The target was a DNA/RNA helicase domain-containing protein from Bacillales; the sequence used may represent a single domain of it.

Target sequence: MEETGNFNGWDKQAFEFKVLDTPQEVYVKVKEKNDEGYNARMLAGYAWDWTSQKQGNGNGEINDVKIPEHHFSMPWNARSLSTTWAIKADGINQIGCVHTSQGLEFDYVGIIIGNDLTYDNASGYLYADYSEYKDKMGKRGLKNDNEQLTELVKNVYKTLLSRGMKGCYVYCRDKKLEAYLKERLALVSGS

The site combined helical residues (Q24, E25, Y27, V28, N93), a short strand (F72 to M74) and surrounding loops, including G58 to N63 and E69 to H71, and was approached with a 119-residue nanobody.

Starting nanobody: EVQLQESGGGLVQAGGSLRLSCAASGRTGRIWSEGWFRQAPGKEREFVAEINTYLGTTYYADSVKGRFTISRDNAKNTVYLQMNSLKPEDTAVYYCAALDYGYRTFNYWGQGTQVTVSS

Predicted structure:
């Protein structure tokens, strides 16, 4: 059994941080915590279009967060009040964003990182992918300023990661980023 | 280990209906989704339908939308494929499959059941 990881200033609380191989594993871990009575929710950044906003409110749920290579698809709940989504029984089956999680604390969060953030092996830096970042208003004027875009996207994920008080489970769609995070985690826990 | 057993295949006239069943046994608690694939003679296996065991969400290949319905009985660990308005091109061996949530692709497979649609 891996001990709860102490990551980036989280060492004063027993904190569990895991990078998982599939988005399903993240969901299952979060659901297990939710079923045990912890406040636990799924979160994602702006790596998918919010299609339900464009199609109106009355036609049911749309699975905006899609990872077809894993047969994974879940609704993105950007319309509900954050408190309602956070406490409703079916909120575990909807993925929240930075906006819907604002001002809330969770015991555990599951984070789905899309292709908007990647790791460049050649340079050794994280960088954002402009075409994969779907918050059009938030990225306005940044098409030719990848440094600022990268800081924006990193800040989105830092915010999401901060929502879990007891633990965080992460899936990275970009496999270079996944490998990077696993290596960093192994150095912290193994050193 | 998960074992999948299909049943319900057979010979049916075009325009008719057939219901396939897939009983799952063993360590089924890790199944993320279950689905049906089919393989016609001389062709590659193709996706037909999938149902998510956690969310209940269903997906269909375009060639079967509106004619086939996938459903699940959680108490029996059984998945059904109701096939209506059958056509000769639906003739194939139908395989039940399951996806363990730790895998990228379907990793449990049944032995298949033959469906033959005569004109």

Residues are numbered sequentially along each chain, without an antibody numbering scheme. All structures and binding effects described here were computed, and none was measured. Each design was compared with the baseline, the best design up to that point. The first baseline was the starting nanobody, which could not be placed reliably on the target.

## Design 1: Y54R+L55A

After Y54R+L55A in CDR2, the predicted interface was less stable. Neither this variant nor the baseline had a dependable pose, so contacts could not explain the difference.

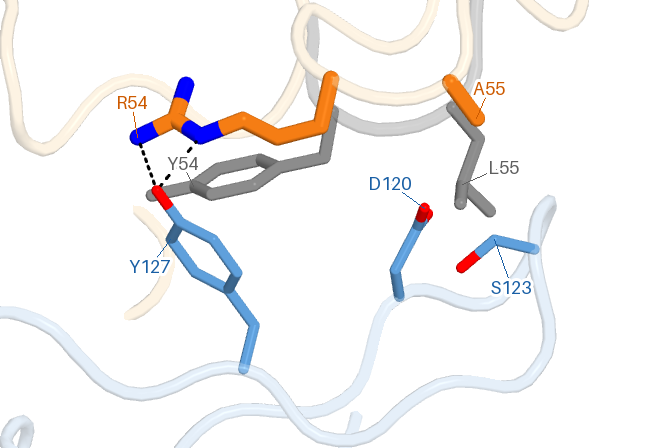
Y54R+L55A near target D120, S123 and Y127, with the old binder laid onto the new pose (old side chains gray, new ones orange, target residues blue). In every panel, a dashed line is a polar contact in that particular model; a bond that most other predictions lack is treated as absent in the text.

## Design 2: W32Q+L55H

Under W32Q+L55H, predicted binding was worse. The swaps made one CDR1 and one CDR2 position more polar, but the binder's placement remained too uncertain to interpret.

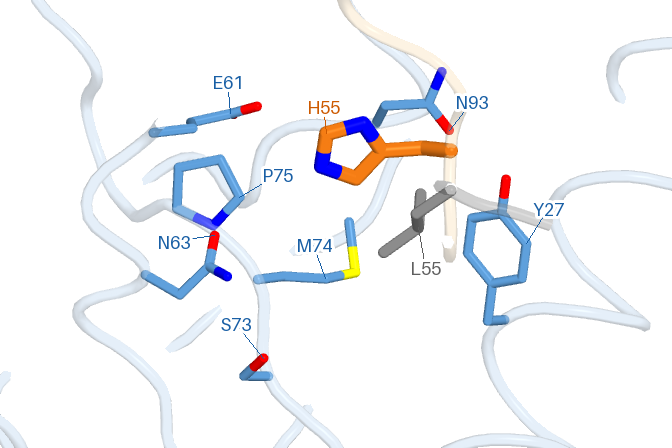
L55H with nearby target residues, including Y27, M74 and N93.

## Design 3: L99V

Variant L99V showed a loss in computed affinity. It shortened a hydrophobic CDR3 side chain, and no trustworthy contacts were available to account for the result.

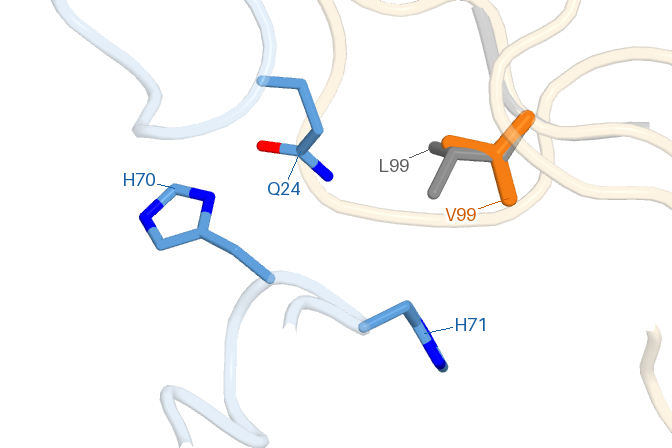
L99V with target Q24, H70 and H71.

## Design 4: Y101K

For Y101K, the prediction was weaker binding. An aromatic ring in CDR3 became a flexible, positively charged chain, and the binding geometry stayed unresolved.

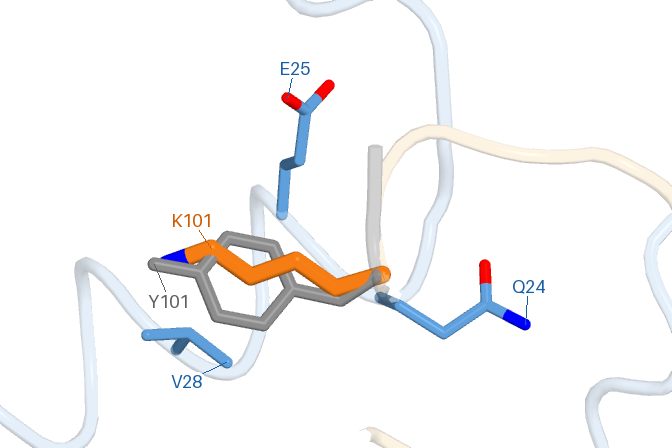
Y101K with target Q24, E25 and V28.

## Design 5: Y59N+F106V

Carrying Y59N+F106V, the nanobody was predicted to bind worse than the baseline. CDR2 and CDR3 each lost an aromatic ring, again without a reliable pose to show why that mattered.

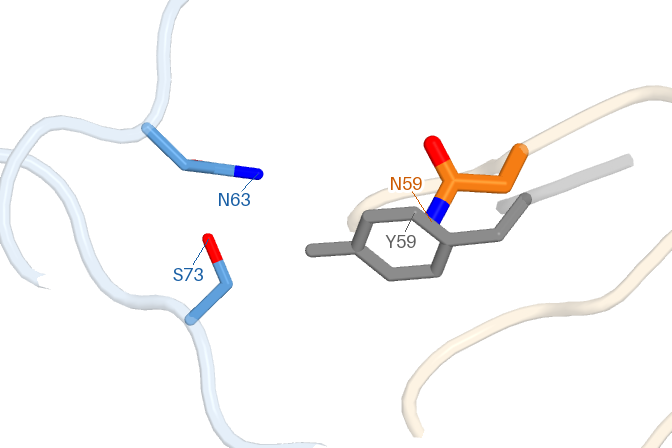
Y59N with target N63 and S73.

## Design 6: L55M+Y59W

After L55M+Y59W in CDR2, the modelled interface was more stable, and this design became the baseline. The binder now had a well-defined pose, in which its M55 lay against target M74 and N93 while its W59 only grazed target H71 and S73. A flexible, hydrophobic methionine plausibly suited the surface around target M74, although neither swap was tested alone.

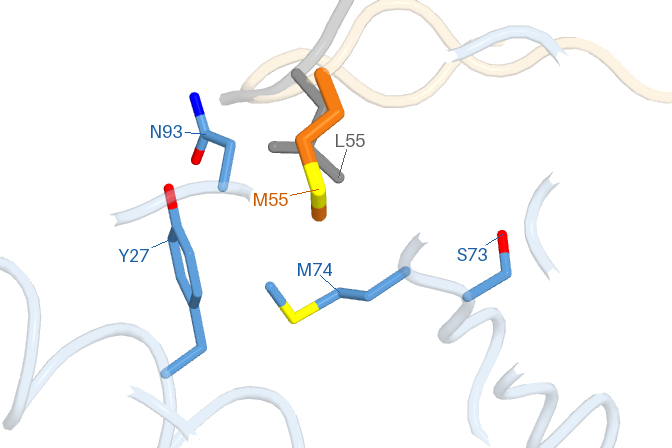
L55M with target Y27, S73, M74 and N93.

## Design 7: L99P+Y101I

Under L99P+Y101I in CDR3, predicted binding was far worse, and the pose became uncertain. In the baseline, binder L99 rested on target H71, while binder Y101 covered target Q24, E25 and V28 and made a backbone-mediated hydrogen bond with T22. Proline may have distorted the loop, or isoleucine may have covered the helix less well than a ring.

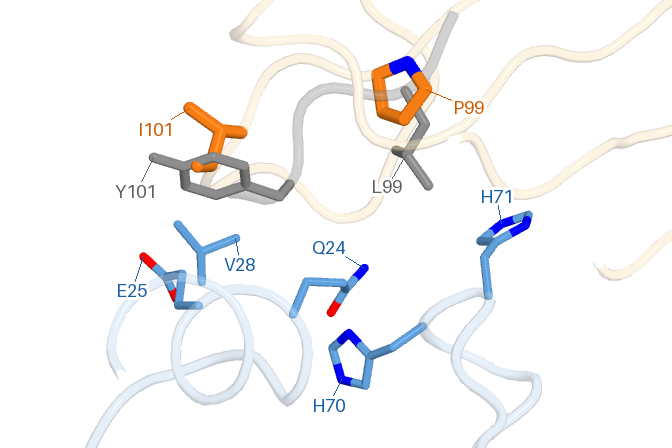
L99P+Y101I laid onto the earlier design's pose, with target Q24, E25, V28, H70 and H71.

## Design 8: Y103W+F106P

Variant Y103W+F106P showed a large loss in computed affinity and could not be placed reliably. Before these CDR3 swaps, binder Y103 had only brushed target Q24, whereas binder F106 had packed against target H71. Replacing that phenyl ring with a backbone-constraining proline was a plausible cause, but the bulk of the tryptophan could also have contributed.

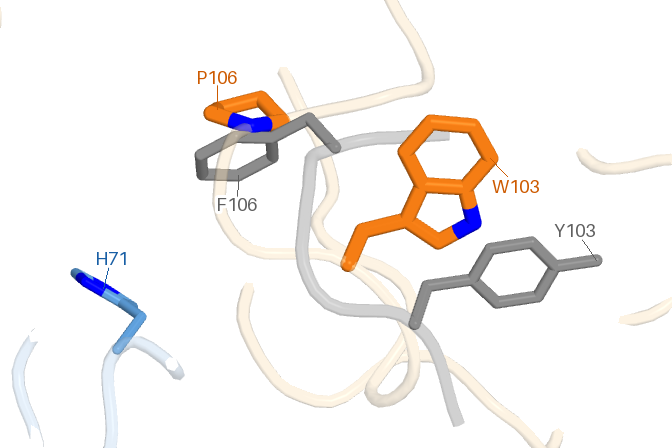
Y103W+F106P with target H71.

## Design 9: W32I+Y54W

For W32I+Y54W, the prediction was much weaker binding, with no dependable pose. Binder W32 in CDR1 had nestled against target Q24, Y27 and F72 and hydrogen-bonded to the H71 backbone. Binder Y54 in CDR2 had lain along target Y27, V28 and K31. Isoleucine lacks both the broad ring and the hydrogen-bond donor of tryptophan, and the larger ring at position 54 may have crowded the helix. The two effects were not separated.

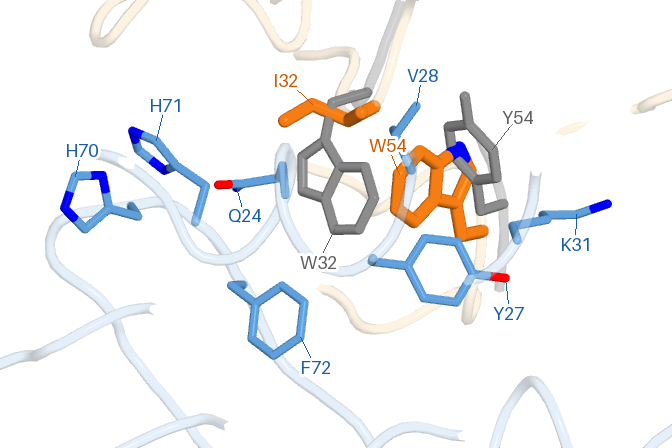
W32I+Y54W with target residues including Q24, Y27, V28, H71 and F72.

## Design 10: E50P+F106V

Carrying E50P+F106V, the nanobody was predicted to bind far worse than the baseline and lost its defined placement. Binder E50 in CDR2 and F106 in CDR3 had both pressed against target H71, and E50 had also hydrogen-bonded to it. The pair probably stripped support from this histidine, and proline may additionally have disturbed the binder's backbone.

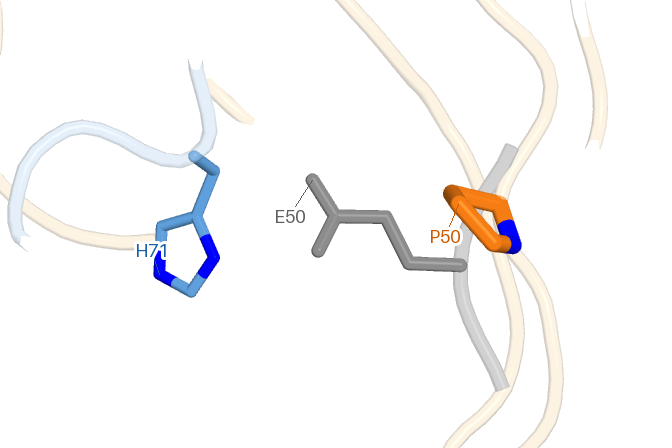
E50P with target H71.

## Design 11: M55H+R104K

After M55H+R104K, the modelled interface was much less stable and the pose unreliable. Binder M55 had contacted target M74 and N93, a spot that a more polar, less flexible histidine may have fitted poorly. Binder R104 in CDR3 had leaned on target H70 and made a backbone-mediated hydrogen bond with H71, while sitting near the positive charge of target K175. Lysine retained that potentially repulsive charge. Neither swap could be blamed individually.

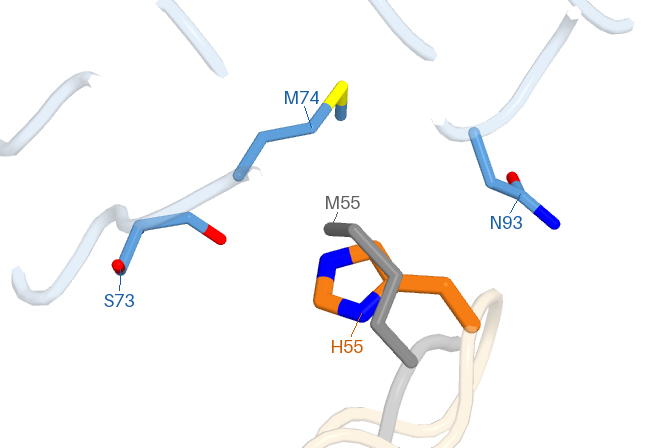
M55H with target S73, M74 and N93.

## Design 12: R104S

Under R104S, predicted binding was better, and the swap was carried forward. Binder S104 hydrogen-bonded to target H70, replacing the arginine's packing there and its backbone-mediated bond with H71. Elsewhere, binder T57 lost a hydrogen bond to target N63. The new bond and the removal of a positive charge near target K175 plausibly outweighed these losses.

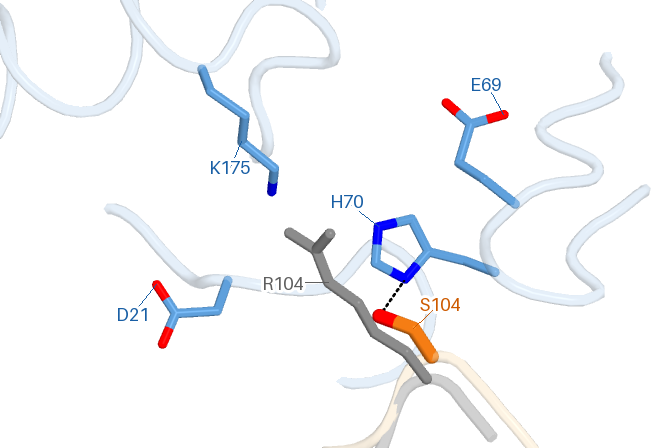
R104S with target D21, E69, H70 and K175.

## Design 13: T57Y+G102A

Variant T57Y+G102A showed a large gain in computed affinity and became the baseline. In CDR2, binder T57 had scarcely reached target N63, whereas Y57 spread across target G58, N63 and P75. A salt bridge also formed between binder framework residue K65 and target E61. In CDR3, A102 made only the same marginal contact with target T22 and E25 as the glycine had. The contacts suggested that the tyrosine filled an underused surface, but a contribution from alanine, such as stiffening the loop, was not excluded.

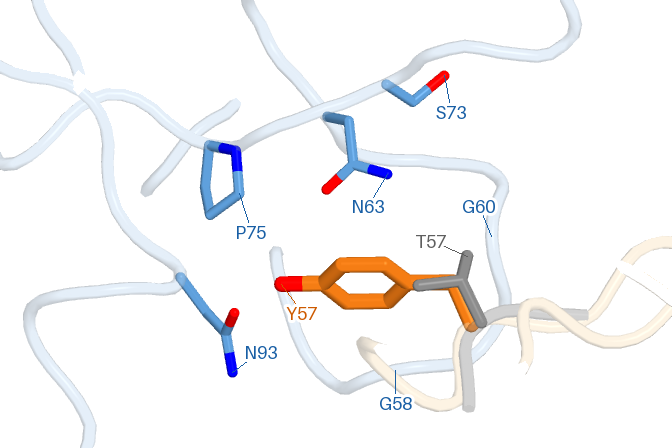
T57Y with target residues including G58, N63 and P75.

## Design 14: Y57W+Y101L

For Y57W+Y101L, the prediction was much weaker binding, and the pose was no longer clear. Binder Y57 had covered target G58, N63 and P75, and binder Y101 had lain against target E25 and V28 while bonding to T22. Tryptophan may have been too large for the first surface, or leucine a poor substitute for a ring on the second.

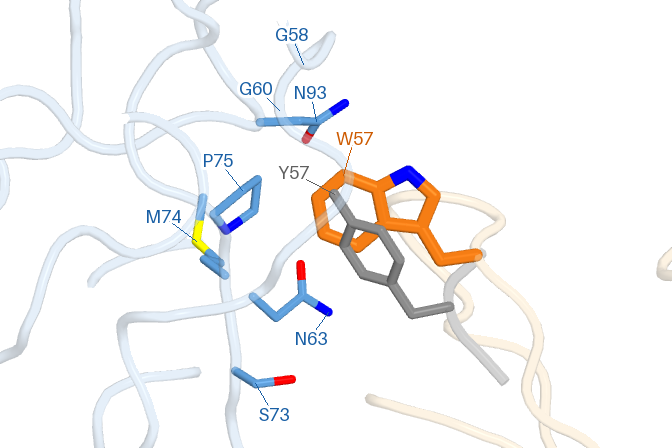
Y57W with target residues including G58, N63 and P75.

## Design 15: Y103R

Carrying Y103R in CDR3, the nanobody was predicted to bind about as well as the baseline, and the swap was not kept. A backbone-mediated hydrogen bond with target Q24 persisted, suggesting little dependence on this side chain. Binder A102 gained packing against target E25, while binder Y57 lost its contact with target P75 and binder K65 its salt bridge with target E61.

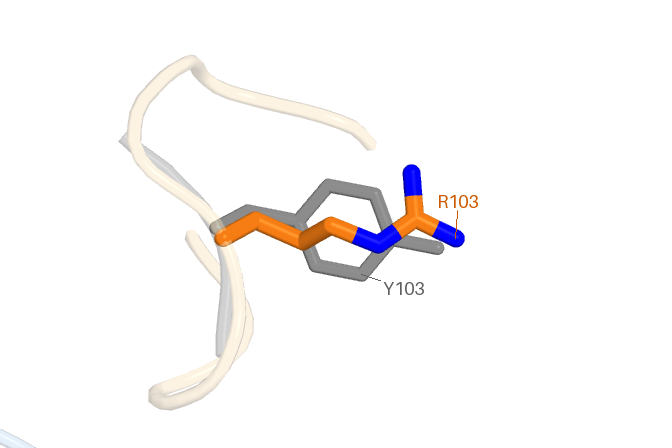
Y103R, with no target residue near enough to be drawn.

## The final design

The best design overall was design 13, carrying L55M+T57Y+Y59W+G102A+R104S. It was predicted to bind far better than the starting nanobody, and its interface was modelled with confidence.

Final sequence: EVQLQESGGGLVQAGGSLRLSCAASGRTGRIWSEGWFRQAPGKEREFVAEINTYMGYTWYADSVKGRFTISRDNAKNTVYLQMNSLKPEDTAVYYCAALDYAYSTFNYWGQGTQVTVSS

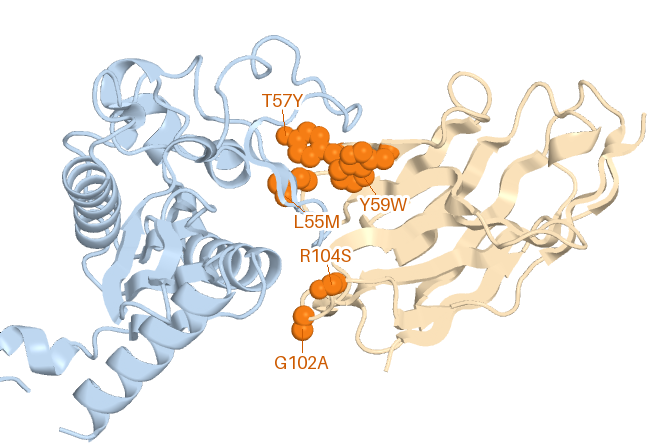
The final complex, with the target in pale blue, the binder in pale orange and side chains that differ from the start as orange spheres.

## What the target wants from a binder

The predictions favored surrounding target H71 with a hydrogen-bonding glutamate at binder position 50, hydrophobic L99 and F106, and a tryptophan at 32 that bonded to its backbone. The target helix from Q24 to V28 was covered by aromatic binder residues W32, Y54 and Y101. In CDR2, the favored combination placed a flexible methionine at 55 against target Y27, M74 and N93, a tyrosine at 57 over G58, N63 and P75, and a tryptophan at 59 against G60 and S73. A backbone hydrogen bond from binder T58 to target G60 and the salt bridge from binder K65 to target E61 completed that side. At binder position 104, a small, neutral hydrogen-bonding side chain was preferred to arginine, whereas position 103 tolerated arginine.

The predictions argued against positive charge near target K175, shortening binder L99 and replacing the ring of Y101. Designs with proline at binder positions 50, 99 or 106, histidine at 55, or tryptophan at 54 or 57 also fared poorly, although each of those swaps was tested only alongside another.